Side-chain substitutions in a minibinder against a HIT domain-containing protein

The target is a HIT domain-containing protein from Actinomycetes.

Target sequence: MTECLLCTVEEADAFFDRVRVWQDELWRLSVVRRGAVAGFAHLEPHRHIPFITDLDGPEAVLLGPMLARVTSAMRDATGAEKIYVYVFGDRVPHLHFNLVPHWPGDALVGGAGLLRADAPDVDRAAHERAAAGLRIALSSV

Starting binder sequence: DDDEKVRRILEDLAKSGLAEFSVVIVTIYNPNSDDGDPDYMPVFTLVVEGGKAVITVERVPRPQ

Predicted starting complex, target first:
């Protein structure tokens, strides 16, 4: 019996300290309310799709338009210059995109969107403001 | 194979309108690649900027 953290959504939300800011029939977007980057979010399908190469069906068909909408909303909500999107594919076998807004001079290293090891957390209020902004940006479209 | 599937996904994203809105960098690690290299894995990156999309591949050490 395989346990998938992201299939038990309430446990995942508690573990990562995240709040849902948007979802549709296929996808959900959640802001992680801790860490060095306000606006960092998880984007994952509701369906248990283990790896990116298993992506099929309506999730595959709608990925592009959905990602364009979500990254545009994140830029608008955070003022980011760039949006980094990562799929690591090896720790939790439930496909998820890590969306990381980037500004000049932030905690990201090497342009790849990885955090400096010594990057201090921003306060919770900054994460909450980003989450609220994303909710607004995605609810009007 | 898996590498071709990852490339195809990024090509489809490049056509999806991402280029019209902002600078987006999509990076996909493929640790399951069966390319015969036990020490390095491919990492595919799509950069979308100014209406232009470029896909590159680099190889990085596999995690232990």
């Amino acid at each position: 019996m395989t346990e998938c953290l992201l299939c038990t959504v309430e446990e995942a939300d508690a573990f990562f300290d995240r709040v849902r800011v948007w979802q549709d029939e296929l996808w959900r977007l959640s802001v992680v309310r801790r860490g060095a980057v306000a606006g960092f979010a998880h984007l994952e399908p509701h369906r248990h799709i283990p790896f990116i190469t298993d992506l099929d069906g309506p999730e595959a068909v709608l990925l592009g338009p959905m990602l364009a909408r979500v990254t545009s909303a994140m830029r608008d909500a955070t003022g980011a210059e760039k949006i980094y999107v990562y799929v690591f594919g090896d720790r939790v076998p439930h496909l998820h995109f890590n969306l990381v807004p980037h500004w000049p001079g932030d905690a990201l290293v090497g342009g790849a969107g990885l955090l400096r090891a010594d990057a201090p957390d921003v306060d919770r209020a900054a994460h909450e403001r980003a989450a609220a902004g994303l909710r607004i940006a995605l609810s009007s479209v | 194979d898996d590498d071709e599937k990852v490339r195809r996904i990024l090509e489809d994203l490049a056509k999806s309108g991402l280029a019209e809105f902002s600078v987006v960098i999509v990076t996909i690690y493929n640790p399951n690649s069966d390319d015969g290299d036990p020490d390095y894995m491919p990492v595919f990156t799509l950069v979308v900027e100014g209406g232009k999309a470029v896909i590159t591949v680099e190889r990085v050490p596999r995690p232990q």

All structures and binding effects described here come from predicting each complex and scoring its interface, not from measurement.

The first design changes the binder's proline 31 to aspartate, and predicted affinity stays about level with the start. Either residue lies in a loop against the target's Gly89, so the charge brings no new contact. The starting sequence remains the working design.

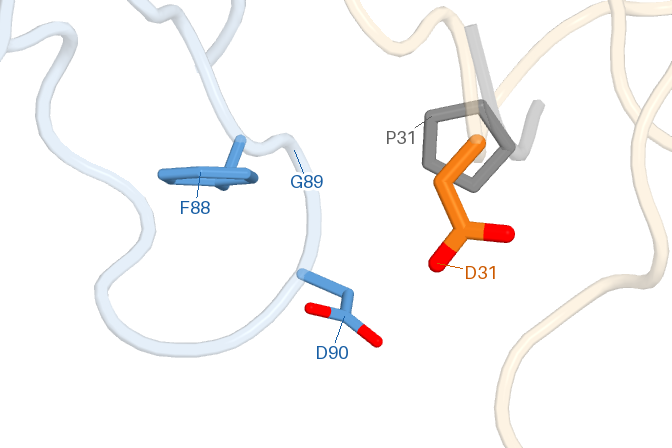
Proline 31 to aspartate beside target Phe88, Gly89 and Asp90, with the old side chain gray, the new one orange and the target's residues blue. Each close-up shows one of several predicted models, with close polar atoms joined by dashes; the discussion ignores those that don't recur across predictions.

Changing valine 6 to alanine is predicted to diminish binding, and valine stays. From the binder's first helix, Val6 grazes the target's Ile52 and Thr53, while alanine reaches only Thr53. Such light contacts explain little, though the larger side chain may help seat the helix.

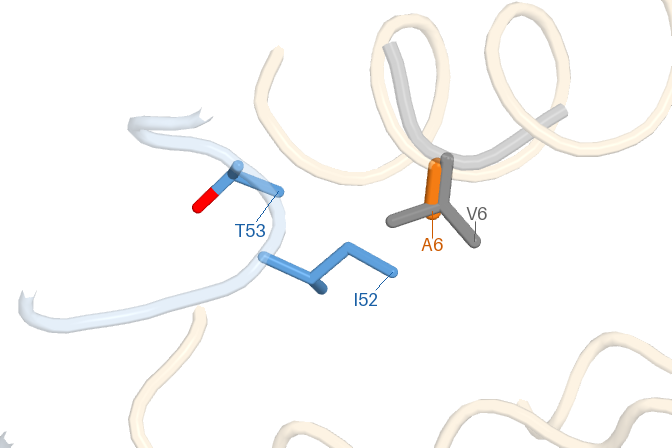
Valine 6 to alanine, with target Ile52 and Thr53.

Isoleucine 25 to tyrosine scores alongside the working design and is not kept. Both residues, in the binder's first strand, rest against target Lys82 and Tyr84 and form backbone hydrogen bonds with Ile83 and Val85. The aromatic ring finds no additional partner.

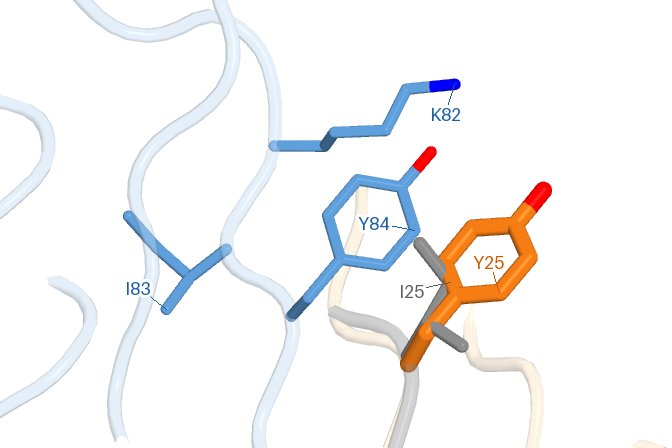
Isoleucine 25 to tyrosine, with target Lys82, Ile83 and Tyr84.

With proline 31 changed to glutamate, predicted affinity is essentially unchanged. The longer acid meets target Gly89 just as proline and aspartate do, and proline is retained.

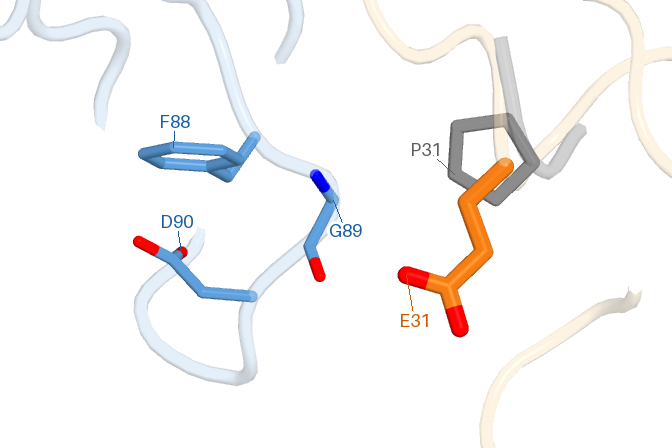
Proline 31 to glutamate, near target Phe88, Gly89 and Asp90.

Lysine 5 to arginine makes little difference to predicted binding. Arginine preserves the helix's contact with target Thr53 and adds a hydrogen bond to its backbone, perhaps worth little where water competes for the same groups. Lysine stays.

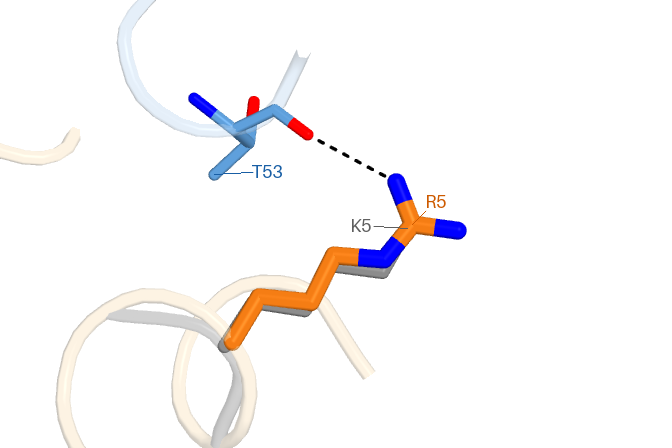
Lysine 5 to arginine, beside target Thr53.

When phenylalanine 21 is changed to glycine, predicted affinity rises. The ring of this loop residue lies against Ala68 and Ser72 of the target helix, whereas glycine makes a backbone hydrogen bond with Ile83 of the target strand. The binder shifts, and its strand pairing slips by two residues, so that its Ile25 now bonds to target Val85 and Val87. Binder Ala19 also settles against target Thr71 and Ser72, hydrogen bonding to the former through its backbone. Removing the ring and freeing the backbone probably allow this arrangement, which becomes the working design.

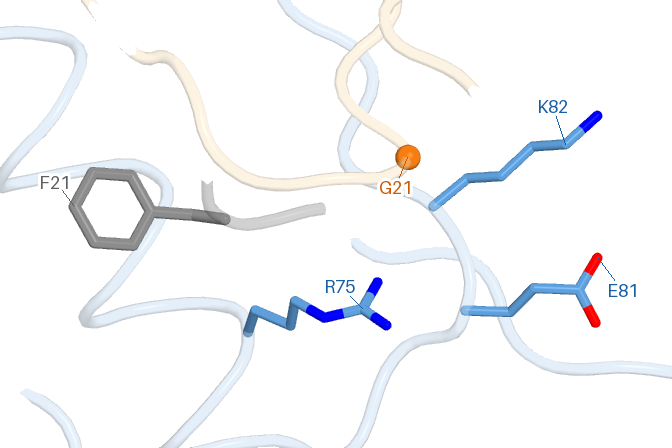
Phenylalanine 21 to glycine near target Arg75, Glu81 and Lys82, with the old binder overlaid on the new pose.

The next design combines isoleucine 9 to leucine, isoleucine 25 to valine and proline 31 to aspartate, and it scores below the working design. Leu9 still meets target Ile52, but Val25 gives up contact with target Tyr86 and a backbone bond to Val87, and Asp31 loses proline's contact with target Phe51. The hydrogen bonds from binder Ala19 and Gly21 disappear too, although Tyr29 gains target Phe88. Frayed strand pairing may explain the decline, but no single substitution can be blamed. The set is dropped.

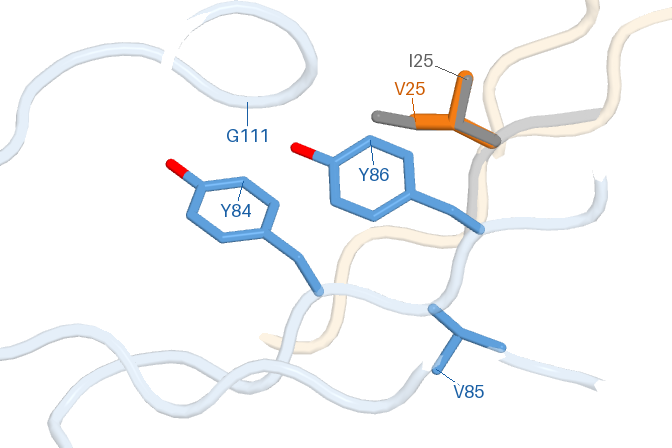
Isoleucine 25 to valine, with target Tyr84, Val85, Tyr86 and Gly111.

Together, valine 23 to glutamine, isoleucine 25 to valine and valine 26 to leucine are predicted to boost binding. The binder's first strand returns to its original pairing, with Gln23 bonded to target Ile83, Val25 to Ile83 and Val85, and Thr27 to Val85. Position 23 leaves target Tyr84 for Arg75 and Lys82, plausible neighbors for a long polar side chain. Position 26 trades target Ile52 and Val87 for the similarly nonpolar Val85 and Phe97. Binder Ser16 and Ala19 lose contacts, while Val24 gains target Thr71. The credit belongs to the group, and all three substitutions are carried forward.

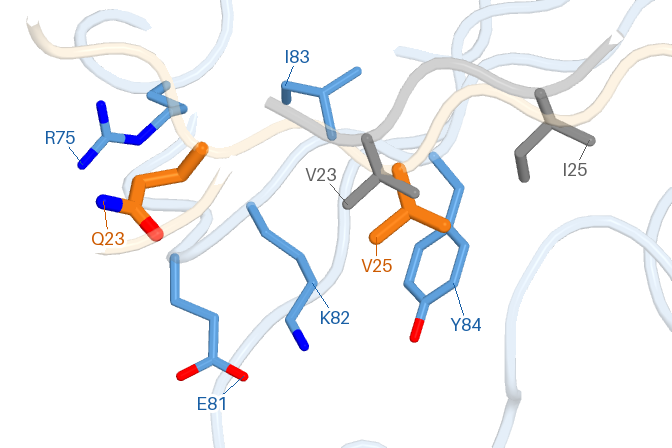
Isoleucine 25 to valine and valine 23 to glutamine near target Arg75, Lys82, Ile83 and Tyr84, with the old binder overlaid on the new pose.

Changing glycine 17 to phenylalanine increases predicted affinity. Glycine, late in the binder's first helix, has no lasting contact with the target, but the ring lies across target Leu67 and Ala68, taking over from binder Leu18. Along the same helix, Ser16 gains target Gly64, Glu20 gains Ala68, and Lys5 hydrogen bonds to the backbone of Thr53, from which Asp2 draws back. The ring probably covers the nonpolar patch more effectively, and replacing glycine may also steady the helix. Phe17 joins the working design.

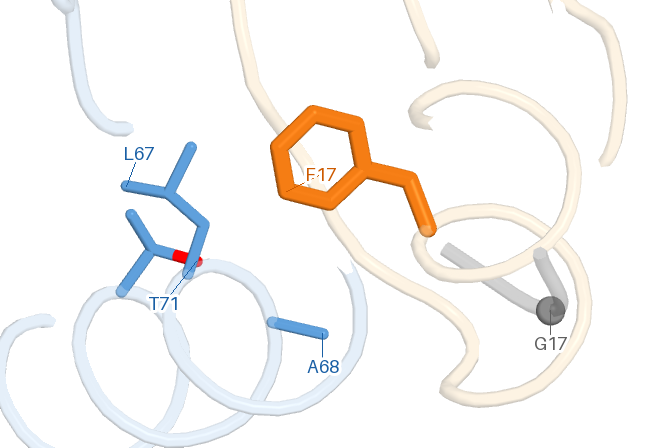
Glycine 17 to phenylalanine beside target Leu67, Ala68 and Thr71, with the old binder overlaid on the new pose.

Returning glutamine 23 to valine leaves predicted affinity about where it is. Valine keeps the contacts with target Arg75 and Lys82 and the backbone bond to Ile83, so the amide appears dispensable in this setting. The working design keeps glutamine.

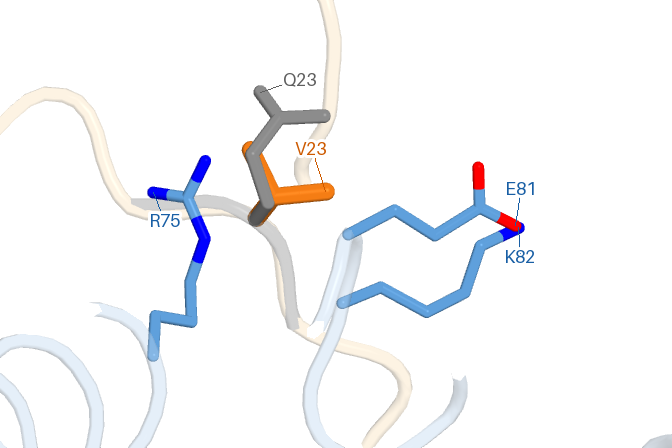
Glutamine 23 to valine, with target Arg75, Glu81 and Lys82.

A design with valine 6 to serine, asparagine 30 to leucine and glutamate 49 to glutamine scores on a par with the working design and is set aside. Position 6 still brushes target Thr53, and loop residue 30 exchanges target Phe51 for glancing contacts with Ile52 and Thr53. In the binder's second strand, Gln49 cannot maintain glutamate's salt bridge with target Lys82. Either the bridge contributes little, or other changes offset its loss, such as binder Asp2 moving back against Thr53.

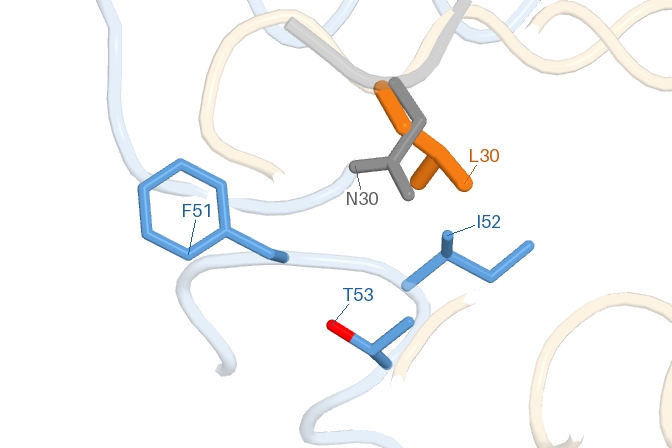
Asparagine 30 to leucine, near target Phe51, Ile52 and Thr53.

Predicted affinity holds steady when valine 24 is changed to leucine. This strand residue loses target Thr71 and only skims Val85. Elsewhere, binder Phe17 and Leu26 gain contacts, while Ser16 and Glu20 lose theirs and Lys5 loses its hydrogen bond. The changes seem to cancel, and valine remains.

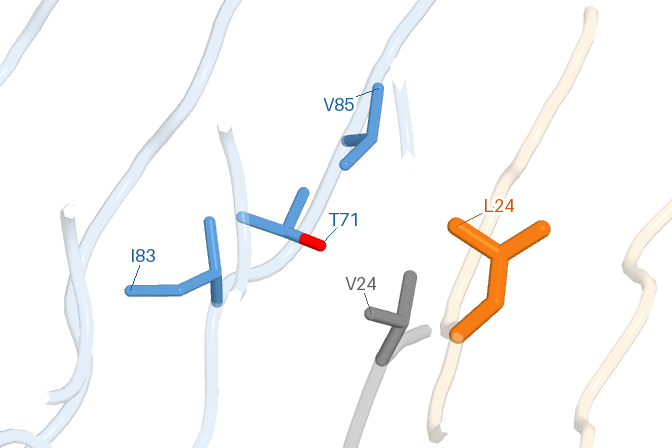
Valine 24 to leucine, with target Thr71, Ile83 and Val85.

Threonine 27 to isoleucine has no clear effect on predicted binding and is not adopted. Both are branched residues suited to a strand, and both lie against target Tyr86 with backbone bonds to Val85 and Val87. Binder Leu13 loses its contact with target Leu67, without evident net cost.

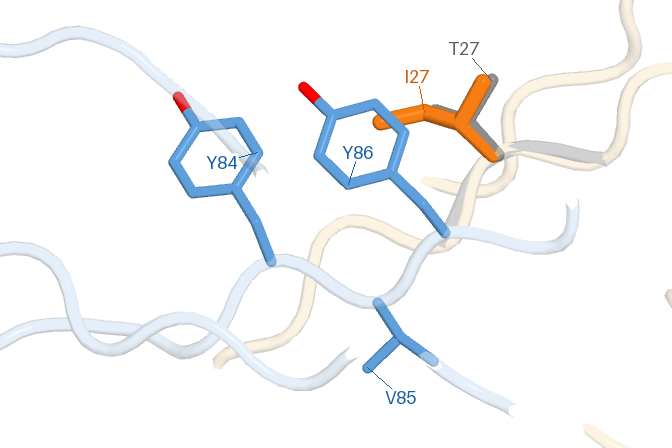
Threonine 27 to isoleucine, beside target Tyr84, Val85 and Tyr86.

Combining leucine 26 to valine, proline 31 to glutamate and valine 54 to glutamate gives much the same predicted affinity. Val26 still meets target Val85, and Glu31 stays against Gly89, although near the like charge of target Asp90. Position 54, in the binder's third strand, has no stable target contact either way. New contacts from binder Asp2, Lys5 and Asn32 may balance any repulsion. None of the three substitutions is kept.

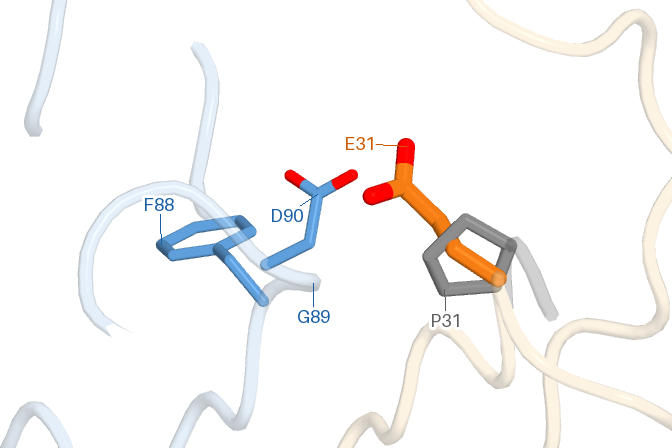
Proline 31 to glutamate, with target Phe88, Gly89 and Asp90.

Leucine 26 to methionine scores level with the working design. The flexible side chain keeps target Val85 and extends to Leu67 and Phe97, yet the wider reach brings no predicted benefit. The site seems to accept several nonpolar shapes, and leucine stays.

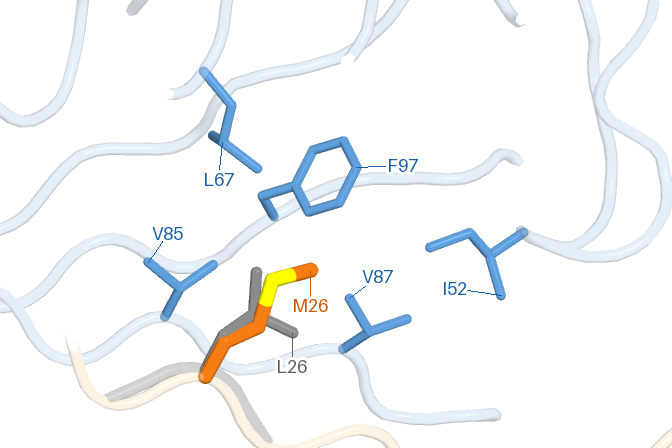
Leucine 26 to methionine, among target Ile52, Leu67, Val85, Val87 and Phe97.

With valine 6 to glycine, isoleucine 9 to asparagine and leucine 13 to asparagine, predicted affinity falls sharply. In the working design these residues form one face of the helix, with Val6 near target Thr53, Ile9 against Ile52, and Leu13 against Leu63 and Leu67. The variant cannot be placed reliably on the target, so its contacts are unknown. Polar amides probably match this greasy surface poorly, and glycine may loosen the helix, but the effects cannot be separated. The design is discarded.

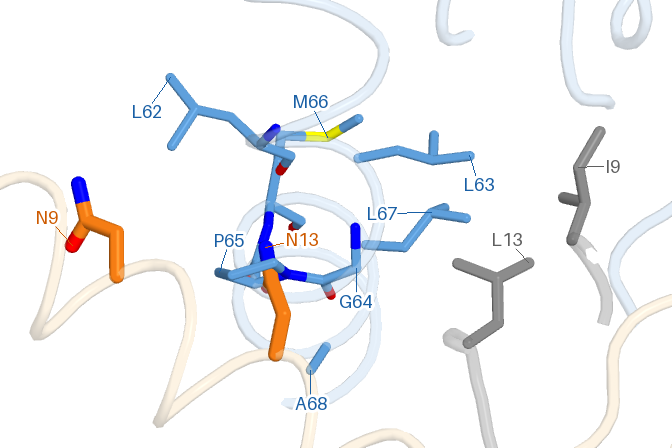
Leucine 13 and isoleucine 9 to asparagine near target Leu63, Gly64 and Leu67, with the variant overlaid on the earlier design's pose.

Changing aspartate 2 to alanine hardly moves predicted affinity. Either residue, at the start of the helix, only brushes target Thr53. Binder Lys5 gains a hydrogen bond to the backbone of target Leu55 with no apparent advantage, and aspartate is retained.

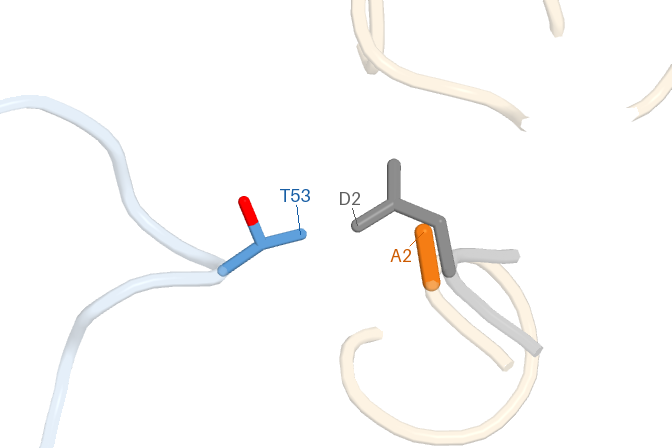
Aspartate 2 to alanine, beside target Thr53.

Glutamate 20 to isoleucine is predicted to bind about as well as the working design and is not carried forward. Both side chains touch target Ala68 from the end of the binder's helix, suggesting that this contact does not depend on charge.

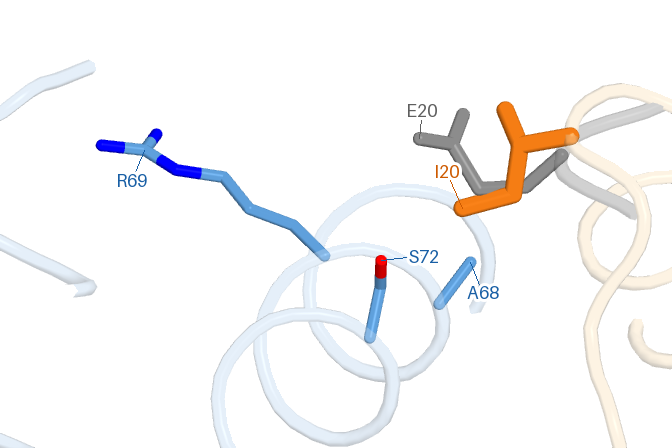
Glutamate 20 to isoleucine, with target Ala68, Arg69 and Ser72.

A design carrying aspartate 2 to serine, leucine 13 to tyrosine and isoleucine 28 to glutamate scores far below the working design and is rejected. Its modelled placement is too uncertain to assign contacts. Before the change, Leu13 fits against target Leu63 and Leu67, and strand residue Ile28 against target Ile52 and Val87. Tyrosine may be too bulky for the first site, and glutamate would bring a charge into the second. These are likelier causes than the change at lightly engaged position 2, although none is tested alone.

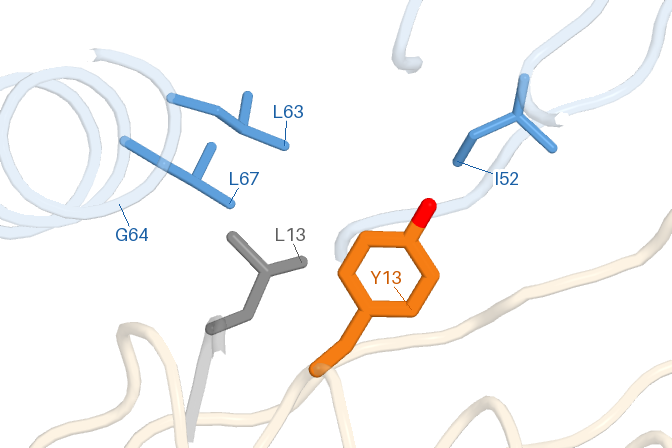
Leucine 13 to tyrosine, near target Ile52, Leu63, Gly64 and Leu67.

The best design overall carries glycine 17 to phenylalanine, phenylalanine 21 to glycine, valine 23 to glutamine, isoleucine 25 to valine and valine 26 to leucine. Its predicted affinity is far higher than that of the start, and its interface is modelled with confidence.

Final binder sequence: DDDEKVRRILEDLAKSFLAEGSQVVLTIYNPNSDDGDPDYMPVFTLVVEGGKAVITVERVPRPQ

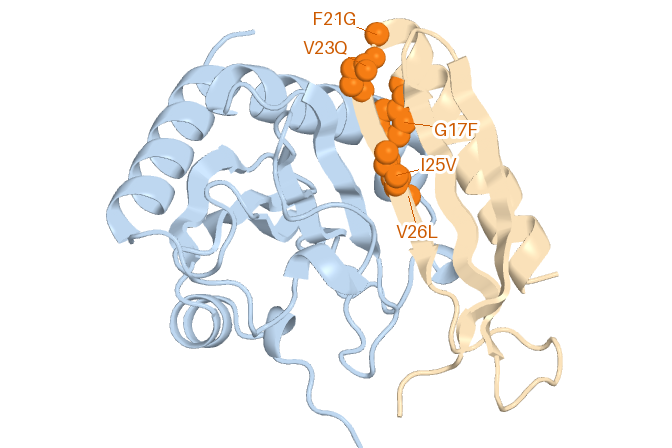
The whole final complex, with the target pale blue, the binder pale orange and the side chains that differ from the start as orange spheres.

The predictions favor a binder that pairs a strand with the target's Ile83, Val85 and Val87 and lays a helix over the neighboring nonpolar surface. The pairing runs through the backbone of binder positions 23, 25, 27 and 29 and allows some choice of side chain, such as glutamine or valine at 23 and threonine or isoleucine at 27. The hydrophobic contact appears to rest on aliphatic residues at 9, 13 and 28, facing target Ile52, Leu63, Leu67 and Val87, with valine, leucine or methionine at 26. Around the end of the helix, the predictions prefer phenylalanine at 17, over target Leu67 and Ala68, and glycine in place of a bulky ring at 21.

Single substitutions at binder positions 2, 5, 20 and 31 offer little predicted gain, and alanine in place of Val6 is disfavored in the starting design. Above all, the predictions argue against placing polar or charged side chains across the hydrophobic face formed by positions 9, 13 and 28.